Q: The target is an acyl-CoA-binding protein from Flavobacteriaceae: MNRAFDEAVRLASNTAKKLPPDIRLALYARYKHATQRNHIVAFDQLADNDLRGAFKYNAMIQVRGLSITEAKVEYIDLVNMHIRD

The starting design is an antibody Fv: VH: DVQLQESGPSLVKPSQTLSLTCSVTGDSITSGSWSWIRKFPGNRLEYMGYVDDDGSPYYNPSLKSRISITRDTSKNQYYLDLNSVTTEDTATYYCANYFLPYWGQGTLVTVSA VL: DIVLTQSPATLSVTPGNSVSLSCRASQSVIIFLHWYQQKSHESPRLLIKYASQLESGIPSRFRGRGRGTRFRLSINSVETEDFGMYFCQQSVTQTPTFGGGTKLEIK

The two are predicted to dock like this:
Amino acid sequence: MNRAFDEAVRLASNTAKKLPPDIRLALYARYKHATQRNHIVAFDQLADNDLRGAFKYNAMIQVRGLSITEAKVEYIDLVNMHIRD
Amino acid sequence: DVQLQESGPSLVKPSQTLSLTCSVTGDSITSGSWSWIRKFPGNRLEYMGYVDDDGSPYYNPSLKSRISITRDTSKNQYYLDLNSVTTEDTATYYCANYFLPYWGQGTLVTVSA
Amino acid sequence: DIVLTQSPATLSVTPGNSVSLSCRASQSVIIFLHWYQQKSHESPRLLIKYASQLESGIPSRFRGRGRGTRFRLSINSVETEDFGMYFCQQSVTQTPTFGGGTKLEIK
């Protein structure tokens, strides 16, 4: 069931916590992969302005071998580590 | 390209504040995040914290009550202040860029009466 | 806190031979595991980032692999400049932690 992933996405979208730079990129890449939005969109439409196109490309390379389920699990794990109390 | 250099005292007395400067050349400190890391005798490494690209700091909870990391963008420098030091704080202190492979040369700070 | 356990503590090798260094995490670090080399009287040097990504300027004889809790650094055909300390570091948690190191020395 995708309920745990949807909740994690909601928590990440609403958080005021400042995350480490590479964790922010890791969440971005796993979200894009899990939702099948793997192509490059205008990179500032879905991510905050502190993410650069080159950093986004590198982060997408890290996830290209993952299944959708693996990307969701890792996304949830990162949210639980950094956002959920 | 990017070079980092630590500076500050090599000897600090117990209960004093250890203050170090990292001078960065070859890039602006506003374009990255910048860390302090220390290596104790016996080769144990500890991540102390960083200052993010917007000036917001992060501190290792084990040091939180004693540590301050700040920056001066006009000098392209960032700083470590560690209060109330003891002999357990004797270590080689490094500044480093968060994403890039650049570390300073390290500076040994001895805390001794 | 995530504990990183490196093994072996010391590895003696003749130049030209290949070696493999191990890093185990007490809980999953996903791919947020990095490898550093530190030679005597030098600062650490990043070799591998995110488990398997070779840092620019690092020789291709270095290779990283792993995911989750088990990671390895391989060095094919060790060269004399490769001797020194090797540390793994995780960045999956907000406070990164380091392994205790593996000393690579000439046999």
């Amino acid at each position: 069931m995708n309920r745990a992933f949807d909740e994690a996405v909601r928590l990440a979208s609403n958080t005021a916590k400042k995350l480490p730079p590479d964790i922010r990129l890791a969440l971005y890449a796993r979200y894009k992969h899990a939702t099948q939005r793997n192509h490059i969109v205008a990179f500032d439409q879905l991510a905050d302005n502190d993410l650069r196109g080159a950093f986004k490309y590198n982060a997408m390379i890290q996830v290209r071998g993952l299944s959708i389920t693996e990307a969701k699990v890792e996304y949830i794990d990162l949210v639980n580590m950094h956002i959920r109390d | 390209d990017v070079q980092l250099q630590e500076s500050g005292p090599s000897l600090v007395k117990p209960s004093q504040t250890l203050s170090l400067t990292c001078s960065v050349t070859g890039d602006s400190i506003t374009s990255g995040s910048w860390s302090w890391i220390r290596k104790f005798p016996g080769n144990r490494l500890e991540y102390m914290g960083y200052v993010d690209d917007d000036g917001s700091p992060y501190y290792n909870p084990s040091l939180k009550s004693r540590i301050s990391i700040t920056r001066d963008t006009s000098k392209n420098q960032y700083y470590l202040d560690l209060n109330s030091v003891t002999t357990e704080d004797t270590a080689t202190y490094y500044c480093a860029n968060y994403f890039l492979p650049y570390w300073g040369q390290g500076t040994l700070v001895t805390v001794s009466a | 806190d995530i504990v990183l356990t490196q093994s072996p503590a010391t590895l003696s090798v003749t130049p030209g031979n290949s070696v493999s260094l191990s890093c185990r995490a007490s809980q999953s670090v996903i791919i947020f595991l990095h490898w550093y080399q530190q030679k005597s009287h030098e600062s650490p040097r990043l070799l591998i980032k995110y488990a398997s990504q070779l840092e620019s300027g690092i020789p291709s004889r270095f290779r990283g692999r792993g995911r989750g809790t088990r990671f390895r650094l391989s060095i094919n055909s060790v060269e004399t400049e490769d001797f020194g300390m090797y540390f793994c570091q995780q960045s999956v948690t907000q406070t990164p932690t380091f392994g205790g190191g593996t000393k690579l020395e000439i046999k």

How does it sit?

A: All structures and outcomes here are computed, not measured. Numbering is sequential along each chain; antibody residues are marked VH or VL, and unmarked residues are the target's.

VH Asp52 and VH Asp54 form salt bridges with Lys18, while VH Tyr98 and VH Phe99 rest against Pro21 and Asp22. VL Tyr50 and VL Ser91 hydrogen-bond to Asp22, and VL Phe32 covers the helical residues Ile23, Ala26 and Leu78. This design is the reference until a mutant beats it.

Q: What does VL p.Thr93Lys do in CDR-L3?

A: It scores level with the reference and is dropped. Threonine grazes His82, and lysine only brushes Met81 and His82, finding no partner for its charge.

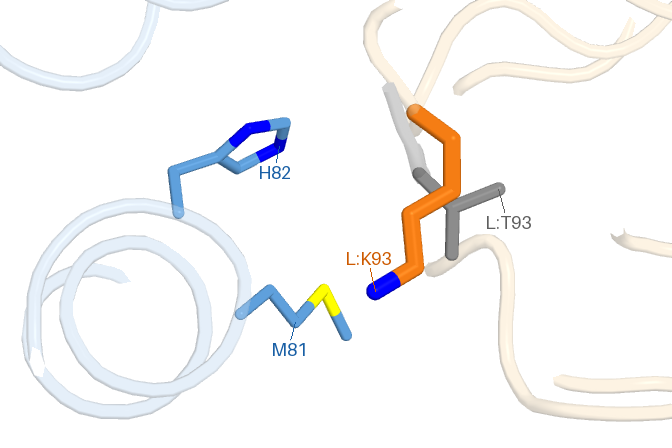
VL p.Thr93Lys near Met81 and His82, with the old side chain gray, the new one orange and target residues blue. Only one of the repeated predictions is pictured each time, with dashes for its possible hydrogen bonds; the text follows the consensus of the predictions, so the two can differ.

Q: And VH p.Tyr98Pro, in CDR-H3?

A: It underperforms in silico. Tyrosine lies against Pro21 and Asp22, whereas the mutant cannot be placed reliably. Losing the aromatic ring is a plausible cause.

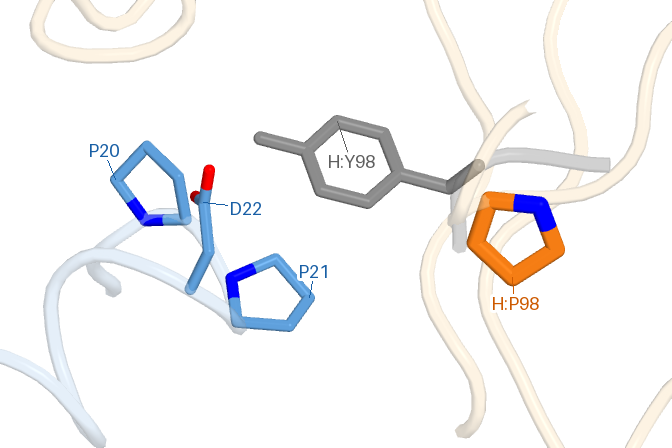
VH p.Tyr98Pro overlaid on the reference pose, beside Pro20, Pro21 and Asp22.

Q: What about VH p.Ser56Asp, in CDR-H2?

A: It comes out ahead in the prediction and becomes the reference. Serine has no lasting contact, but aspartate forms a salt bridge with Lys18. Another carboxylate around this positive loop residue probably outweighs the packing VH Asp52 loses there.

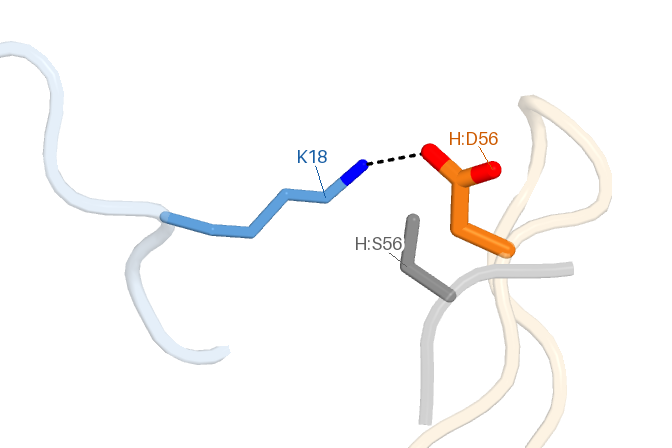
VH p.Ser56Asp beside Lys18.

Q: How does VL p.Tyr50Ser/p.Gln94Phe fare?

A: Predicted affinity is about unchanged, so the reference stays. In CDR-L2, serine gives up most of tyrosine's contact with Gln62. In CDR-L3, phenylalanine trades glutamine's hydrogen bond to the Lys18 backbone for broader packing across Lys18, Leu19 and Pro20. Gains and losses may cancel.

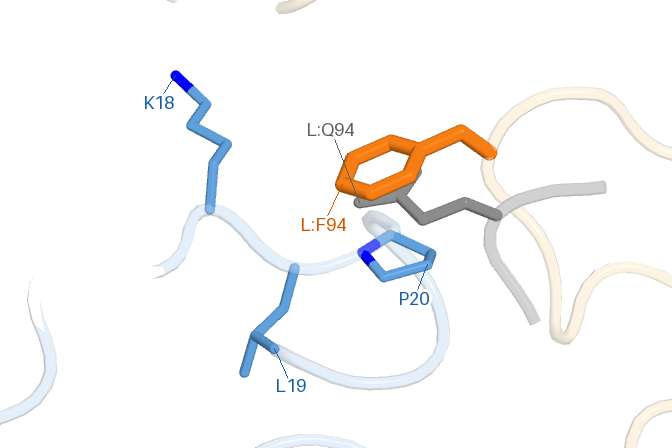
VL p.Gln94Phe beside Lys18, Leu19 and Pro20.

Q: What of reversing a CDR-H1 charge with VH p.Asp27Arg?

A: It scores below the reference. Aspartate skims Asn49, Asp50 and Leu51, while arginine settles against Leu51. These contacts do not explain the decline.

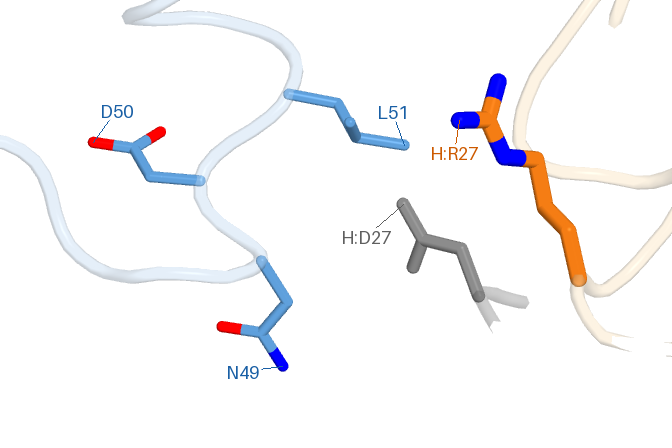
VH p.Asp27Arg near Asn49, Asp50 and Leu51.

Q: And VL p.Gln94Phe alone?

A: It comes out behind in the prediction. Glutamine bonds to the Lys18 backbone and touches Pro20; the mutant has no dependable pose. Phenylalanine cannot supply that bond, a loss apparently tolerated alongside VL p.Tyr50Ser.

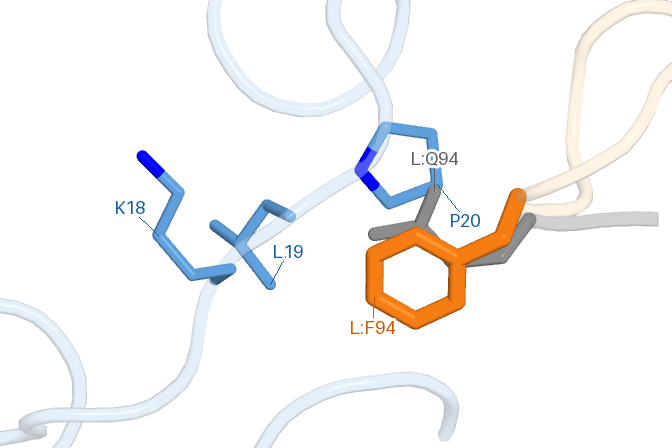
VL p.Gln94Phe alone, with Lys18, Leu19 and Pro20.

Q: What happens with VL p.Phe32Leu, in CDR-L1?

A: It outperforms the reference in silico and replaces it. The ring's packing against Ile23, Ala26 and Leu78 gives way to light contact with Asp22, Ile23 and Gln62. Some other VL contacts go, but VH Leu100 reaches Ala54 and VL Lys49 hydrogen-bonds to Asn58. The smaller side chain may let other parts of the antibody settle closer.

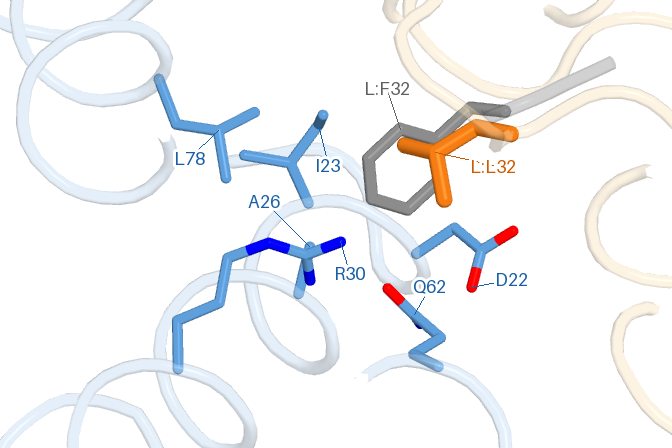
VL p.Phe32Leu among Asp22, Ile23, Ala26, Gln62 and Leu78.

Q: How about VH p.Gly32Ser with VL p.Thr95Ser/p.Pro96Lys?

A: The prediction is roughly a tie, and none is kept. VL Lys96 forms a salt bridge with Asp22 where proline has no stable contact. VL position 95 stays off the target, and VH position 32 loses its faint touch on Leu51. The pose shifts and other Leu51 packing disappears, perhaps offsetting the bridge.

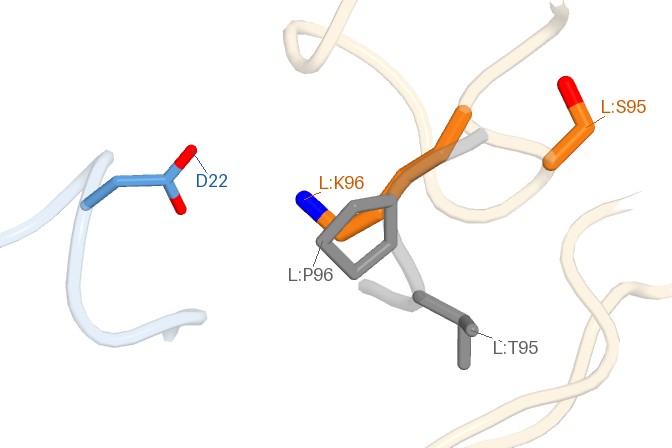
VL p.Thr95Ser/p.Pro96Lys with Asp22.

Q: And VH p.Gly32Ser by itself?

A: It makes no clear difference in silico and is set aside. Glycine and serine alike only graze Leu51 from this CDR-H1 position.

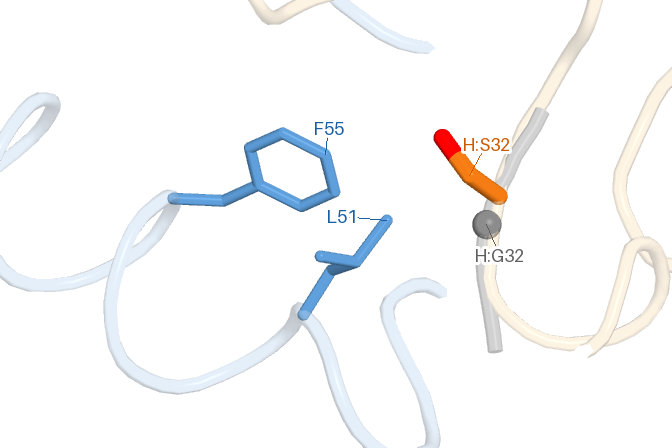
VH p.Gly32Ser near Leu51 and Phe55.

Q: What does VH p.Tyr98Leu with VL p.Lys49Arg do?

A: Predicted affinity is far lower. Leucine loses tyrosine's hold on Pro21 and Asp22, and the framework arginine loses lysine's bond to Asn58 and contact with Ile61. The pose also moves. The damage cannot be assigned to either mutation alone.

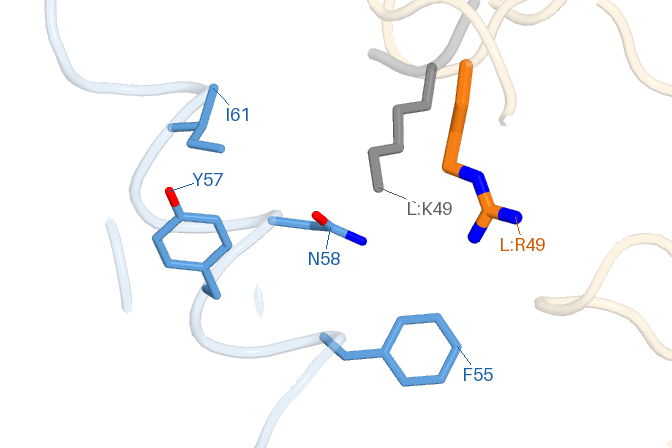
VL p.Lys49Arg near Phe55, Tyr57, Asn58 and Ile61.

Q: And VH p.Asp56Asn with VL p.Leu32Phe?

A: The pair is predicted to destabilize the complex. Neutral asparagine loses the Lys18 salt bridge, while the restored phenylalanine presses on Asp22, Ile23 and Ala26 in a shifted pose. Both earlier gains are undone, so both mutations probably contribute.

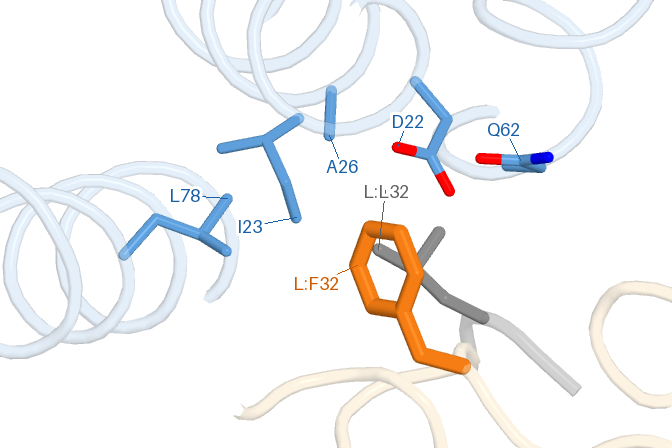
VL p.Leu32Phe among Asp22, Ile23, Ala26, Gln62 and Leu78.

Q: What about VH p.Gly32Tyr?

A: It underperforms in silico. Where glycine hardly reaches Leu51, tyrosine lies against it and hydrogen-bonds to its backbone. The added contacts do not account for the result, though the site may suit small residues better.

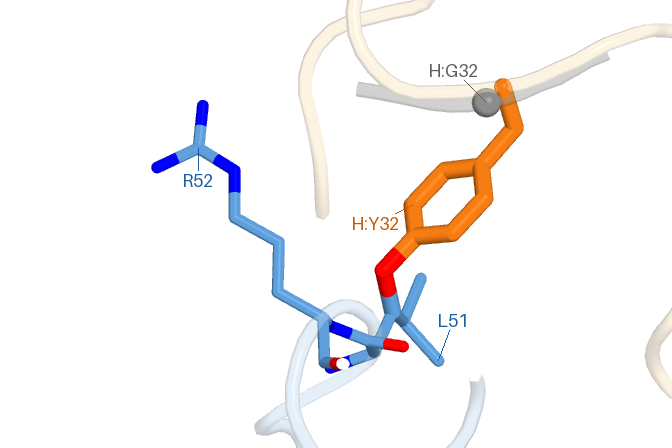
VH p.Gly32Tyr beside Leu51 and Arg52.

Q: How does VL p.Val92Thr fare in CDR-L3?

A: It scores about even and is not kept. Valine's backbone hydrogen bond to His82 gives way to glancing contacts with Pro20, Ile23 and His82. VL Gln94 regains its bond to the Lys18 backbone, possibly compensating.

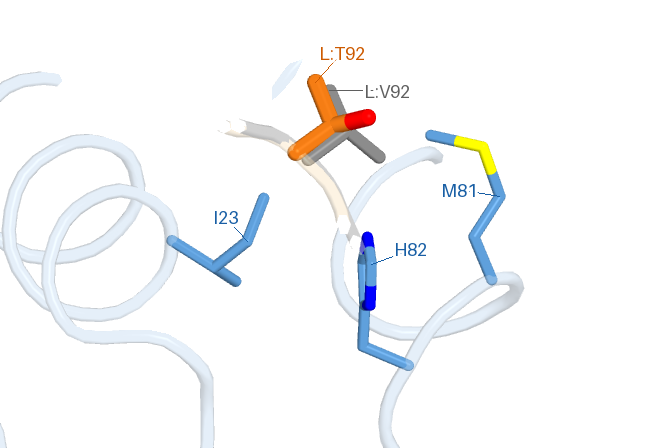
VL p.Val92Thr near Ile23, Met81 and His82.

Q: And VH p.Phe99Pro, in CDR-H3?

A: It comes out far behind in the prediction. Phenylalanine covers Pro21, Asp22 and Leu25, and the mutant's placement is uncertain. Proline probably removes central packing and may distort the loop.

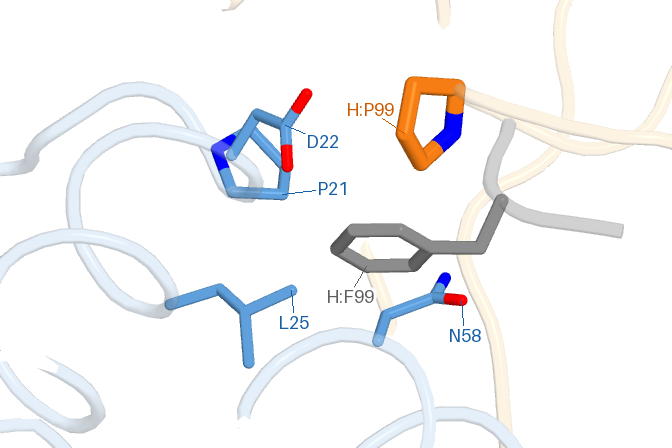
VH p.Phe99Pro overlaid on the reference pose, with Pro21, Asp22, Leu25 and Asn58.

Q: What of VL p.Val92Ile/p.Thr95Ser/p.Pro96Lys?

A: This mutant is predicted to stabilize the complex and becomes the reference. VL Ile92 keeps the backbone bond to His82 and adds hydrophobic contact with Leu78 and Met81. VL Lys96 again pairs with Asp22, VL Ser95 stays clear, and in the shifted pose VH Tyr98 hydrogen-bonds to Asp22. The latter two mutations only tie when combined with VH p.Gly32Ser, which suggests isoleucine matters, but it is not tested alone.

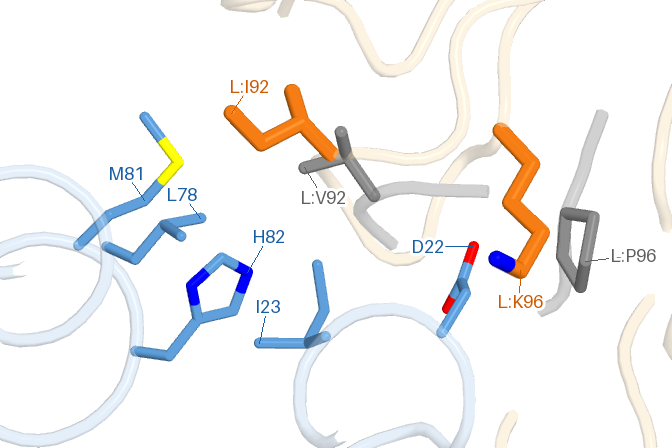
VL p.Val92Ile/p.Pro96Lys with Asp22, Ile23, Leu78, Met81 and His82.

Q: What does VL p.Ile31Ser do in CDR-L1?

A: Predicted affinity holds about steady, and the reference stands. Packing against Gln62 is exchanged for a hydrogen bond to Arg30, and VL Arg67 gains one to the Gln62 backbone, apparently an even trade.

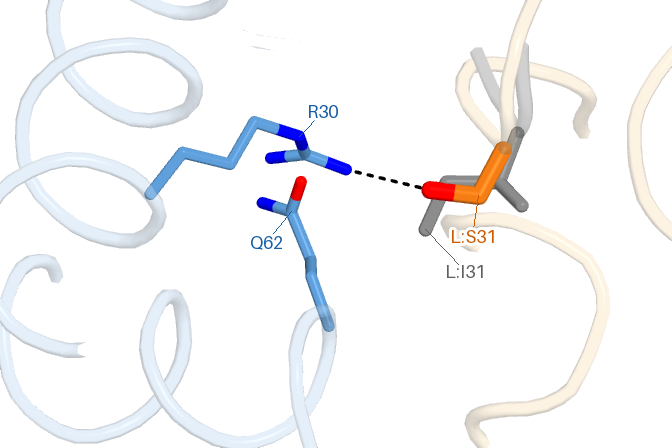
VL p.Ile31Ser near Arg30 and Gln62.

Q: And VH p.Gly32Ser with VL p.Ile31Val?

A: The pair scores above the reference and is kept. In this pose VH Gly32 skims Asp50, and serine turns that into a hydrogen bond. Valine preserves isoleucine's contact with Gln62, while VL Arg67 bonds to that residue's backbone. Serine may help now because it has a partner, though neither mutation is isolated on this reference.

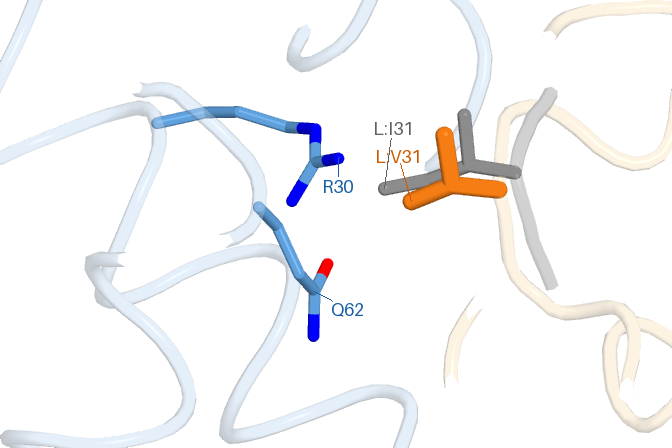
VL p.Ile31Val near Arg30 and Gln62.

Q: Which design is best overall?

A: The one carrying VH p.Gly32Ser/p.Ser56Asp and VL p.Ile31Val/p.Phe32Leu/p.Val92Ile/p.Thr95Ser/p.Pro96Lys. It far outperforms the start in silico, with a confidently modelled interface: VH: DVQLQESGPSLVKPSQTLSLTCSVTGDSITSSSWSWIRKFPGNRLEYMGYVDDDGDPYYNPSLKSRISITRDTSKNQYYLDLNSVTTEDTATYYCANYFLPYWGQGTLVTVSA VL: DIVLTQSPATLSVTPGNSVSLSCRASQSVIVLLHWYQQKSHESPRLLIKYASQLESGIPSRFRGRGRGTRFRLSINSVETEDFGMYFCQQSITQSKTFGGGTKLEIK

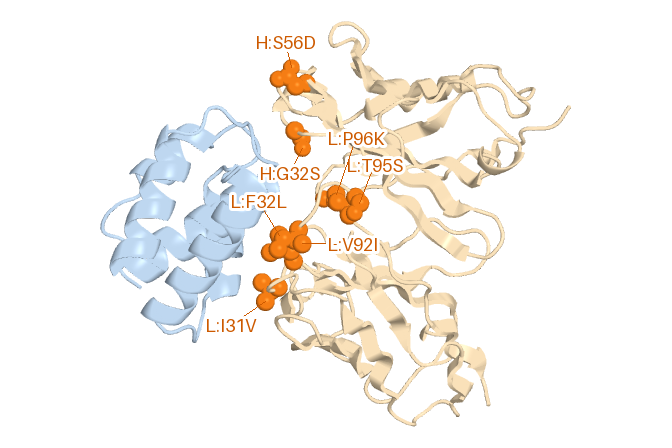
The final complex, with the target pale blue, the antibody pale orange and side chains that differ from the start as orange spheres.

Q: So what does this target want from a binder?

A: The predictions favor aromatic rings at VH 98 and 99 over Pro21 and Asp22, and aspartates at VH 52, 54 and 56 around Lys18. They prefer leucine to phenylalanine at VL 32. In combination, they also favor isoleucine at VL 92 against Leu78 and Met81, lysine at VL 96 opposite Asp22, and a small hydrogen-bond donor at VH 32 beside Asp50, together with valine at VL 31.

They disfavor proline in place of either CDR-H3 ring, tyrosine at VH 32, arginine at VH 27 and phenylalanine introduced alone at VL 94. Extra contact at one position does not reliably raise predicted affinity, so each mutation needs judging across the whole interface.